# Side-chain choices in an antibody against a putative *Streptomyces* restriction endonuclease

Target, a putative restriction endonuclease (possibly one domain of it): MLLVVEIVSKSNPKNDLVTKLDDYPRMGVPLYVVVDPRNGSIAVHSEPKDGPDGLRYRCSVPYGFGDVVPAGRWTFDTSALVRYR

Starting antibody Fv: VH: DVQLQESGPSLVKPSQTLSLTCSVTGDSVTSGHWSWIRKFPGNRLEYMGYVNYRGSADYNPSLKSRISITRDTSKNQYYLDLNSVTTEDTATYYCANGNLRYWGQGTLVTVSA VL: DIVLTQSPATLSVTPGNSVSLSCRASQSVNKAFHWYQQKSHESPRLLIKYASQLQSGIPSRFSGSGSGTDFTLSINSVETEDFGMYFCQQLFNEPYTFGGGTKLEIK

Backbone model:
């Protein structure tokens, strides 16, 4: 199972939150985890499937820094993550 | 912006094929997904299917044996064909873009002997 | 098929008051869920996409909430142009079913 993790940059947050969210399902990426240190949020996107609005992740689950984050068969301990200053 | 307009007959006899055209302006039919939806008397909406940006179609399983959605990229149009209609296919037919933001005005098709 | 049950079927409201419309899915649709308005003699109008995202051009008095099976459309301070039909739709699994609608009418 392919998993992609991206960390949102201060300079180009749209790349990870919009562009790659649209592109990764089309590339066959079944799981996409977005880590946003600007606000301490994590989103797990899964279940890419074609539909009226295109090939998109149909499931999105929010988490925060410090959570134990499930993603497919993996779990991530995020207690060491820190926000941008 | 994007405009969609349905055209075709308003009356179709039972057992015939219902054929509709959606004309698209302001966007290319090759740039996204394009849908057909119908609304029955009594305000029941049914999603019928779409043609994707590559020209492949996906259909509501209840219609799959008698529906075809196709496109003509040179005319910037896409089409609905529904075979073997009955009076239960009487509805207002809408075309819409893939994110369902832009809809045509709708065309009432009556199936009657 | 995923069944979407809208309630109430009809909601009477005086302009200026706030209302909430409910849609319940027979199984989880996560956030793959839209709300539409349809006025007499008009096409459906997308109001809320993906459960809570306000569509561009829709007044901010409209908002959506929910995830999974229970979804709410809220209209803060209903205006006279808001009367009409409201439909929910799921985009999680084929067929992409709609709810039966809620009619919002003047009290």
């Amino acid at each position: 199972m392919l998993l992609v993790v991206e960390i949102v940059s201060k300079s180009n947050p749209k790349n990870d939150l919009v562009t790659k969210l649209d592109d990764y399902p089309r590339m066959g990426v079944p799981l996409y985890v977005v880590v946003d240190p600007r606000n301490g949020s994590i989103a797990v996107h899964s279940e890419p499937k074609d539909g009226p609005d295109g090939l998109r992740y149909r499931c999105s689950v929010p988490y925060g820094f410090g959570d134990v984050v499930p993603a497919g068969r993996w779990t991530f301990d995020t207690s060491a993550l820190v926000r941008y200053r | 912006d994007v405009q969609l307009q349905e055209s075709g007959p308003s009356l179709v006899k039972p057992s015939q094929t219902l054929s509709l055209t959606c004309s698209v302006t302001g966007d290319s039919v090759t740039s996204g997904h394009w849908s057909w939806i119908r609304k029955f008397p009594g305000n029941r909406l049914e999603y019928m299917g779409y043609v994707n940006y590559r020209g492949s179609a996906d259909y509501n399983p209840s219609l799959k044996s008698r529906i075809s959605i196709t496109r003509d990229t040179s005319k910037n149009q896409y089409y609905l064909d529904l075979n073997s209609v009955t009076t239960e296919d009487t509805a207002t037919y809408y075309c819409a873009n893939g994110n369902l933001r832009y809809w045509g005005q709708g065309t009432l098709v009556t199936v009657s002997a | 098929d995923i069944v979407l049950t809208q309630s109430p079927a009809t909601l009477s409201v005086t302009p200026g008051n706030s209302v909430s419309l409910s849609c319940r899915a027979s199984q989880s649709v996560n956030k793959a869920f839209h709300w539409y308005q349809q006025k007499s003699h008009e096409s459906p109008r997308l109001l809320i996409k993906y459960a809570s995202q306000l569509q561009s051009g829709i007044p901010s008095r409209f908002s959506g909430s929910g995830s999974g099976t229970d979804f709410t459309l809220s209209i803060n301070s209903v205006e006279t142009e808001d009367f009409g039909m409201y439909f929910c739709q799921q985009l999680f699994n084929e067929p992409y079913t709609f709810g039966g609608g809620t009619k919002l009418e003047i009290k």

The site spans target residues 47–62. Its loop, G51–P52–D53–G54, connects a strand carrying K49 and D50 to another carrying R56, R58, C59 and S60. Antibody residues are marked heavy or light, and numbering is sequential along each chain. All structures and binding effects here are computed, not measured, and may be mistaken.

## Mutant 1

Problem: Light A32, in CDR-L1, only grazes target R58. What does light A32Q do?

Solution: The modelled interface improves, and this mutant becomes the running best. Glutamine lies against target R58 and hydrogen-bonds to it, suggesting that a longer polar side chain spans a gap alanine leaves open.

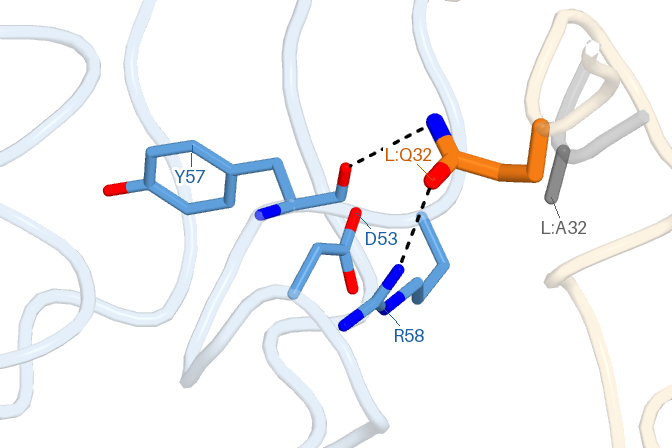
Light A32Q near target D53, Y57 and R58, with the old side chain gray, the new one orange and target residues blue. Each close-up shows one of several predicted models, with close polar atoms joined by dashes; a bond that most other predictions lack is treated as absent in the text.

## Mutant 2

Problem: Light L91 rests against target P52 and D53, and its backbone hydrogen-bonds to target R58. Light K31 and E94 make no lasting contact. How do light K31Y, L91F and E94D fare together?

Solution: Predicted affinity falls sharply, and the mutant is dropped. No reliable pose emerges, so contacts cannot reveal which replacement is responsible.

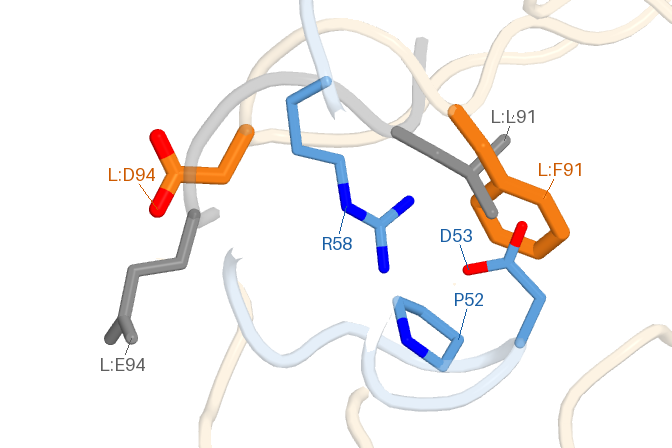
Light L91F and E94D, with target P52, D53 and R58.

## Mutant 3

Problem: Heavy H33 hydrogen-bonds to target D50 and touches P52 and G54, while light K31 and S52 lack stable target partners. What follows from heavy H33R with light K31Y and S52E?

Solution: The modelled interface deteriorates badly, leaving mutant 1 the running best. The antibody cannot be placed with confidence. Only the heavy replacement alters an established contact, but its effect is not isolated here.

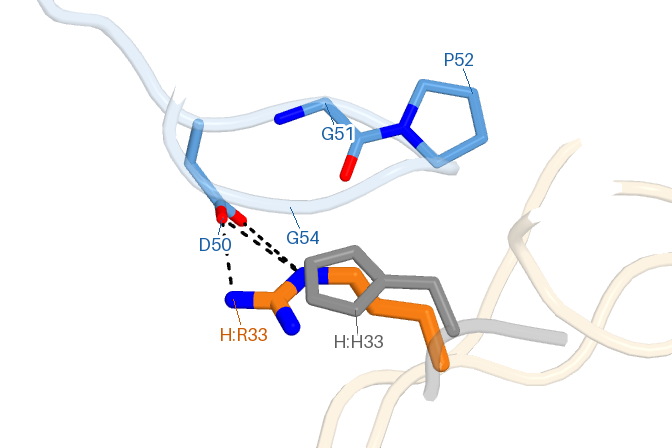
Heavy H33R, with target D50, G51, P52 and G54.

## Mutant 4

Problem: Light Y50, in CDR-L2, hydrogen-bonds to target D53 and R56 and leans on the latter. What is the effect of light Y50R?

Solution: It is expected to reduce affinity greatly and is discarded. The pose is uncertain, but trading an aromatic ring for a positive charge beside target R56 is a plausible cause.

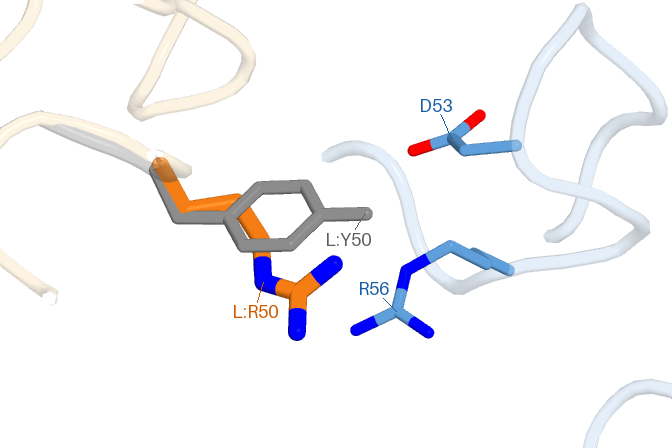
Light Y50R laid onto the earlier pose, with target D53 and R56.

## Mutant 5

Problem: Light E94, in CDR-L3, has no consistent contact with the target. Does light E94D alone matter?

Solution: Predicted affinity is about the same, and the running best stands. Aspartate finds no steady partner either, so shortening this acidic side chain probably changes little at the interface.

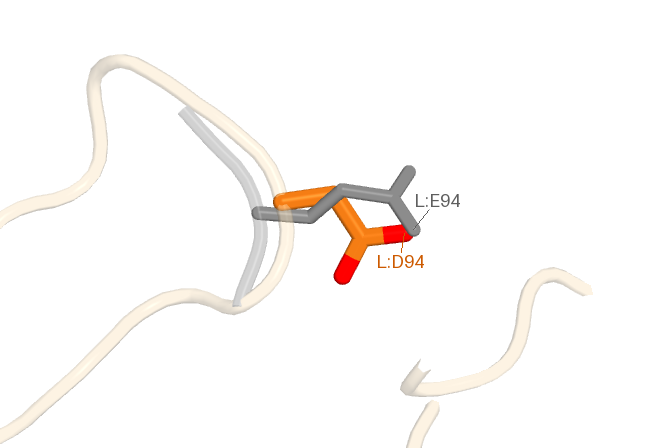
Light E94D, with no target residue close enough to draw.

## Mutant 6

Problem: Heavy Y50, in CDR-H2, lies along target D50, G51 and P52 and hydrogen-bonds to that aspartate. How does heavy Y50E fare?

Solution: A steep drop in predicted affinity rules it out. There is no dependable pose, though glutamate presumably gives up the ring's packing and may repel target D50.

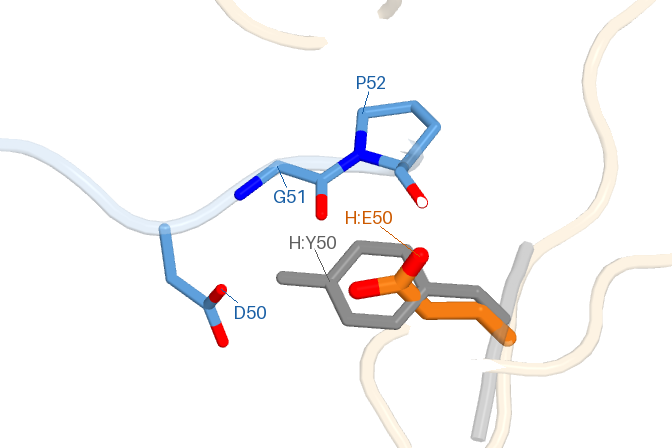
Heavy Y50E laid onto the earlier pose, with target D50, G51 and P52.

## Mutant 7

Problem: Light N93, in CDR-L3, hydrogen-bonds to target K49. What happens with light N93Y?

Solution: The modelled interface deteriorates, so asparagine stays. Tyrosine makes no lasting contact, and the backbone bond from light L91 to target R58 also disappears. A compact amide seems better placed to meet the lysine than a bulky ring.

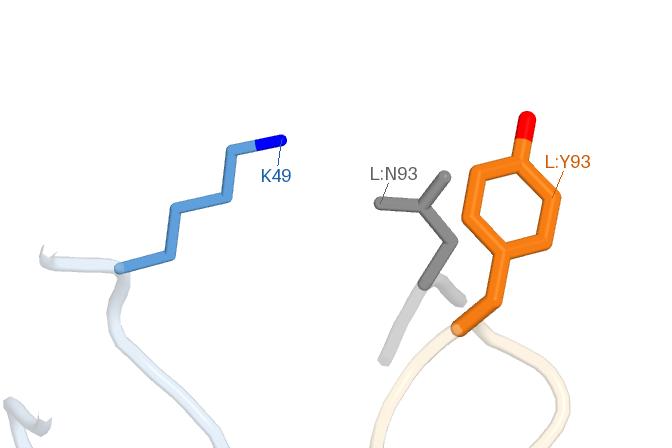
Light N93Y, with target K49.

## Mutant 8

Problem: Heavy N99, in CDR-H3, brushes target D53, while light K31 and E94 have no stable contacts. What do heavy N99P, light K31Y and light E94D do together?

Solution: They are expected to enhance affinity, and all three enter the new running best. Light Y31 now rests on target S60. Heavy P99 and light D94 make no steady contact, and heavy G98 loses its backbone hydrogen bond to target D53.

The tyrosine's added packing may explain the gain, as may a loop stiffened by proline, but neither replacement is tested alone.

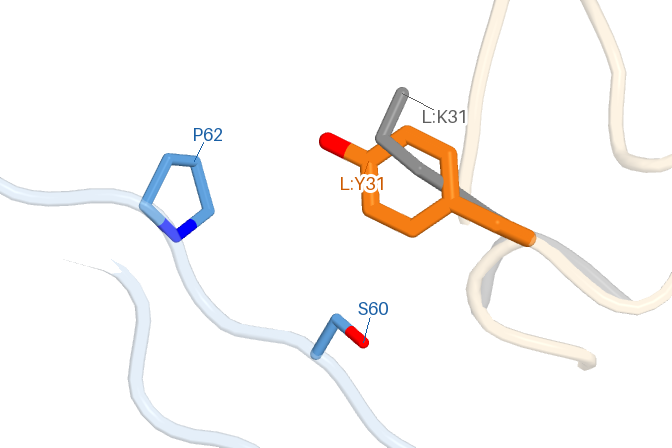
Light K31Y, with target S60 and P62.

## Mutant 9

Problem: Heavy H33, in CDR-H1, still hydrogen-bonds to target D50 and sits against D50, P52 and G54. What does heavy H33R do by itself?

Solution: It is expected to reduce affinity and is not kept. Arginine forms a salt bridge with target D50, bonds to the backbone of target G51 and still touches P52 and G54. However, heavy Y50 stops packing against target D50, and light F92 leaves target C59. A flat ring may fit here better than a long flexible chain, despite the attractive charge.

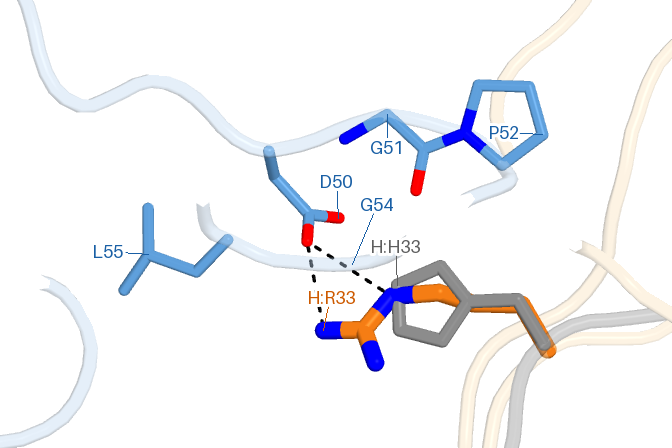
Heavy H33R, with target D50, G51, P52 and G54.

## Mutant 10

Problem: Light Y50 retains its hydrogen bonds to target D53 and R56. How does light Y50R behave in the present running best?

Solution: The modelled interface deteriorates severely, and tyrosine stays. Arginine reaches target D22 for a salt bridge but sits near the like charge of target R56. Elsewhere, hydrogen bonds rearrange and light N30 loses its packing against target C59. The new bridge apparently cannot offset the repulsion and the lost tyrosine contacts.

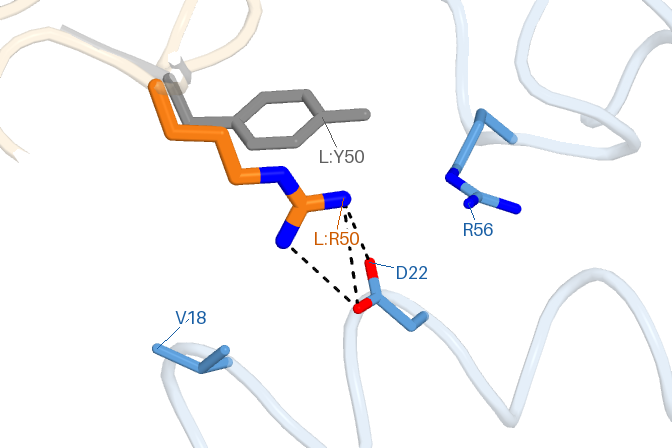
Light Y50R, with the old binder laid onto the new pose beside target V18, D22 and R56.

## Mutant 11

Problem: Heavy Y50 covers target D50 through P52, light Y50 engages target D53 and R56, and light L91 meets target P52, D53 and R58. What results from heavy Y50L with light Y50R and L91F?

Solution: The combination is expected to reduce affinity greatly and is set aside. The pose shifts: heavy L50 keeps only target P52, light R50 has no stable partner, and heavy H33 lets go of target D50. Light F91 touches target D53, its backbone now bonding to target R56. Disturbing both sides of the loop probably unseats it, though blame cannot be divided.

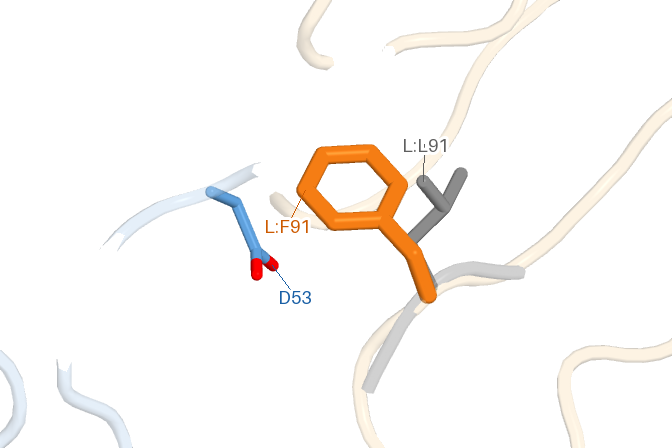
Light L91F, with the old binder laid onto the new pose beside target D53.

## Mutant 12

Problem: Light F92 lies against target R58 and C59, and its backbone bonds to target K49. Heavy H33 meets target D50, P52 and G54, while light S52 has no regular contact. What about heavy H33R with light S52E and F92L?

Solution: Predicted affinity drops far below that of the running best, which stands. Heavy R33 again forms its salt bridge with target D50, and light E52 finds no partner. Light L92 retains only target R58, while light N30 and Q32 lose their hydrogen bonds to target S60 and R58, respectively. The loss exceeds that from heavy H33R alone, perhaps because phenylalanine supports this patch, though light S52E could contribute.

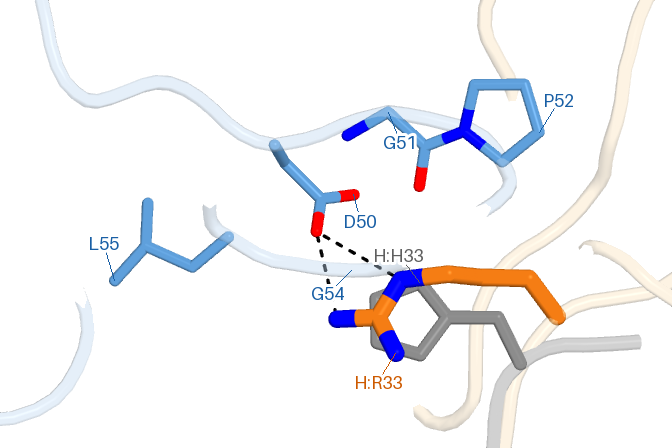
Heavy H33R, with target D50, G51, P52 and G54.

## Mutant 13

Problem: Heavy Y50 offers target D50 a hydrogen bond and packs along D50, G51 and P52. What does heavy Y50L do alone?

Solution: The modelled interface deteriorates sharply, and the replacement is rejected. No trustworthy pose is found. Since both leucine and glutamate fare poorly, the broad aromatic side chain is probably what suits this surface.

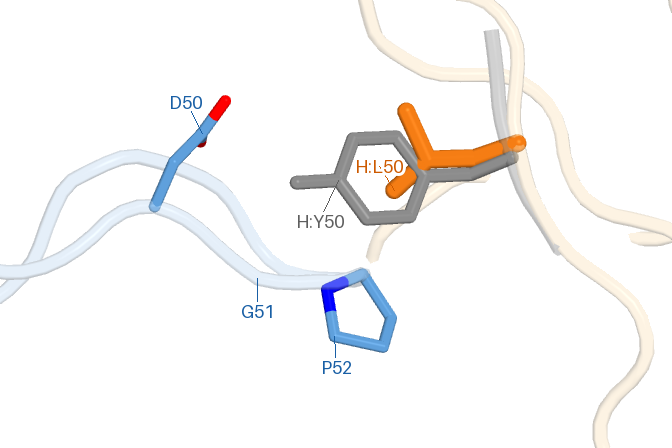
Heavy Y50L laid onto the earlier pose, with target D50, G51 and P52.

## Mutant 14

Problem: Light L91, in CDR-L3, nestles against target P52 and D53. How does light L91F fare on its own?

Solution: A large loss of affinity is predicted, so leucine remains. The pose is unresolved, but the rigid ring may crowd the target loop. This replacement could be enough to account for mutant 2.

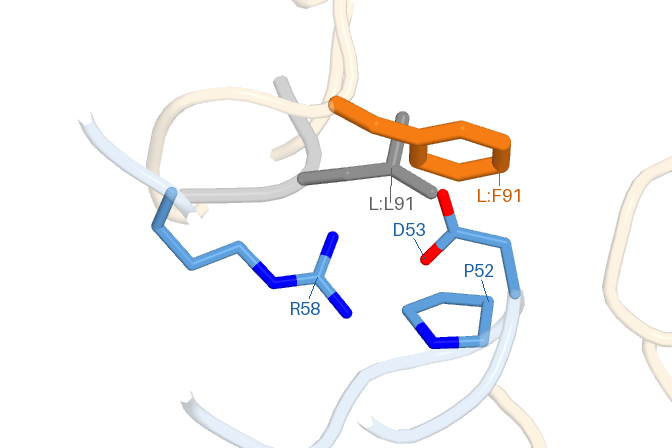
Light L91F, with target P52, D53 and R58.

## Mutant 15

Problem: Heavy G98, in CDR-H3, now only skims target P52 and D53. What comes of heavy G98K?

Solution: The modelled interface deteriorates, and glycine is retained. Lysine makes no lasting contact, even with target D53. Heavy P99 gains packing against that aspartate, while heavy Y50 loses packing against target D50. The contacts give no clear cause, though glycine's small size may matter.

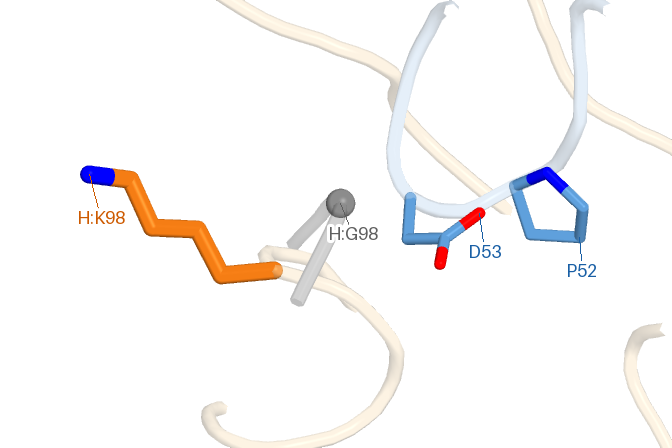
Heavy G98K, with target P52 and D53.

## Mutant 16

Problem: Heavy H33 sets its ring against target D50, P52 and G54 and hydrogen-bonds to the aspartate. What does heavy H33Y change?

Solution: Expected affinity is essentially unchanged, so the running best stays. Tyrosine reproduces histidine's contacts, although heavy Y50 loses its bond and packing with target D50. Either polar ring appears to suit this position.

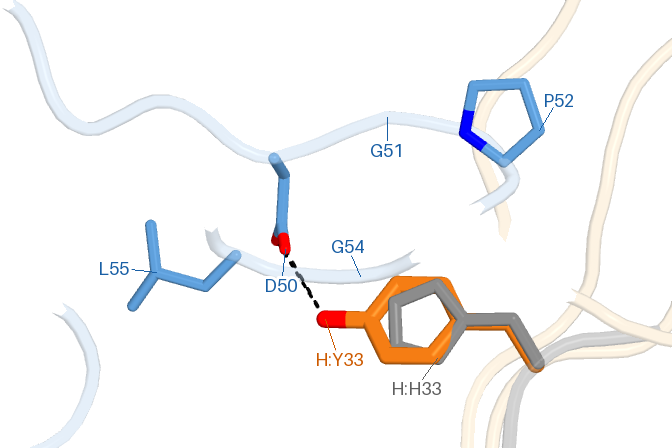
Heavy H33Y, with target D50, G51, P52 and G54.

## The final design and what the target wants

Mutant 8 is the overall best, carrying heavy N99P and light K31Y, A32Q and E94D. Its modelled interface is much improved over the start, and is predicted with moderate confidence.

Final sequence: VH: DVQLQESGPSLVKPSQTLSLTCSVTGDSVTSGHWSWIRKFPGNRLEYMGYVNYRGSADYNPSLKSRISITRDTSKNQYYLDLNSVTTEDTATYYCANGPLRYWGQGTLVTVSA VL: DIVLTQSPATLSVTPGNSVSLSCRASQSVNYQFHWYQQKSHESPRLLIKYASQLQSGIPSRFSGSGSGTDFTLSINSVETEDFGMYFCQQLFNDPYTFGGGTKLEIK

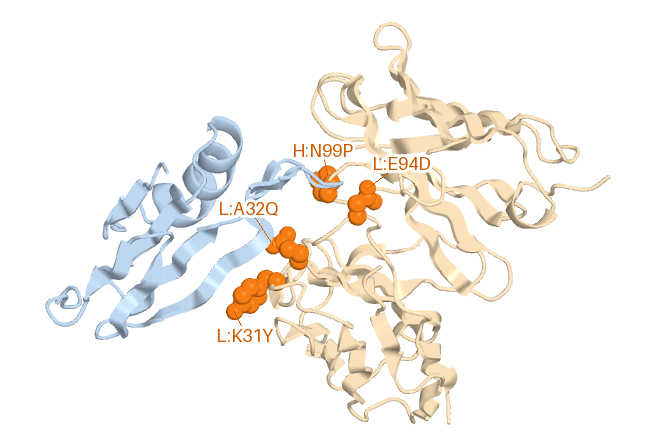
The final complex, with the target pale blue, the binder pale orange and side chains that differ from the start as orange spheres.

The predictions favor a close fit around target D50–G54: a hydrogen-bonding ring, histidine or tyrosine, at heavy 33, tyrosine at heavy 50 and leucine at light 91, with heavy Y47 and light Y96 also against target P52.

Along the strands, they favor light Y50 beside target R56, light Q32 and probably F92 at target R58, and light N93 at target K49. Light N30 and Y31 meet target S60, though the evidence for that tyrosine comes only in combination with heavy P99 and light D94.

They disfavor introducing charge through arginine at heavy 33 or light 50, glutamate at heavy 50 or lysine at heavy 98, even where a salt bridge forms. They also argue against leucine at heavy 50 and bulky rings at light 91 or 93. Although the site is rich in charged residues, the modelled interface does best with neutral polar, aromatic and aliphatic side chains that match its shape.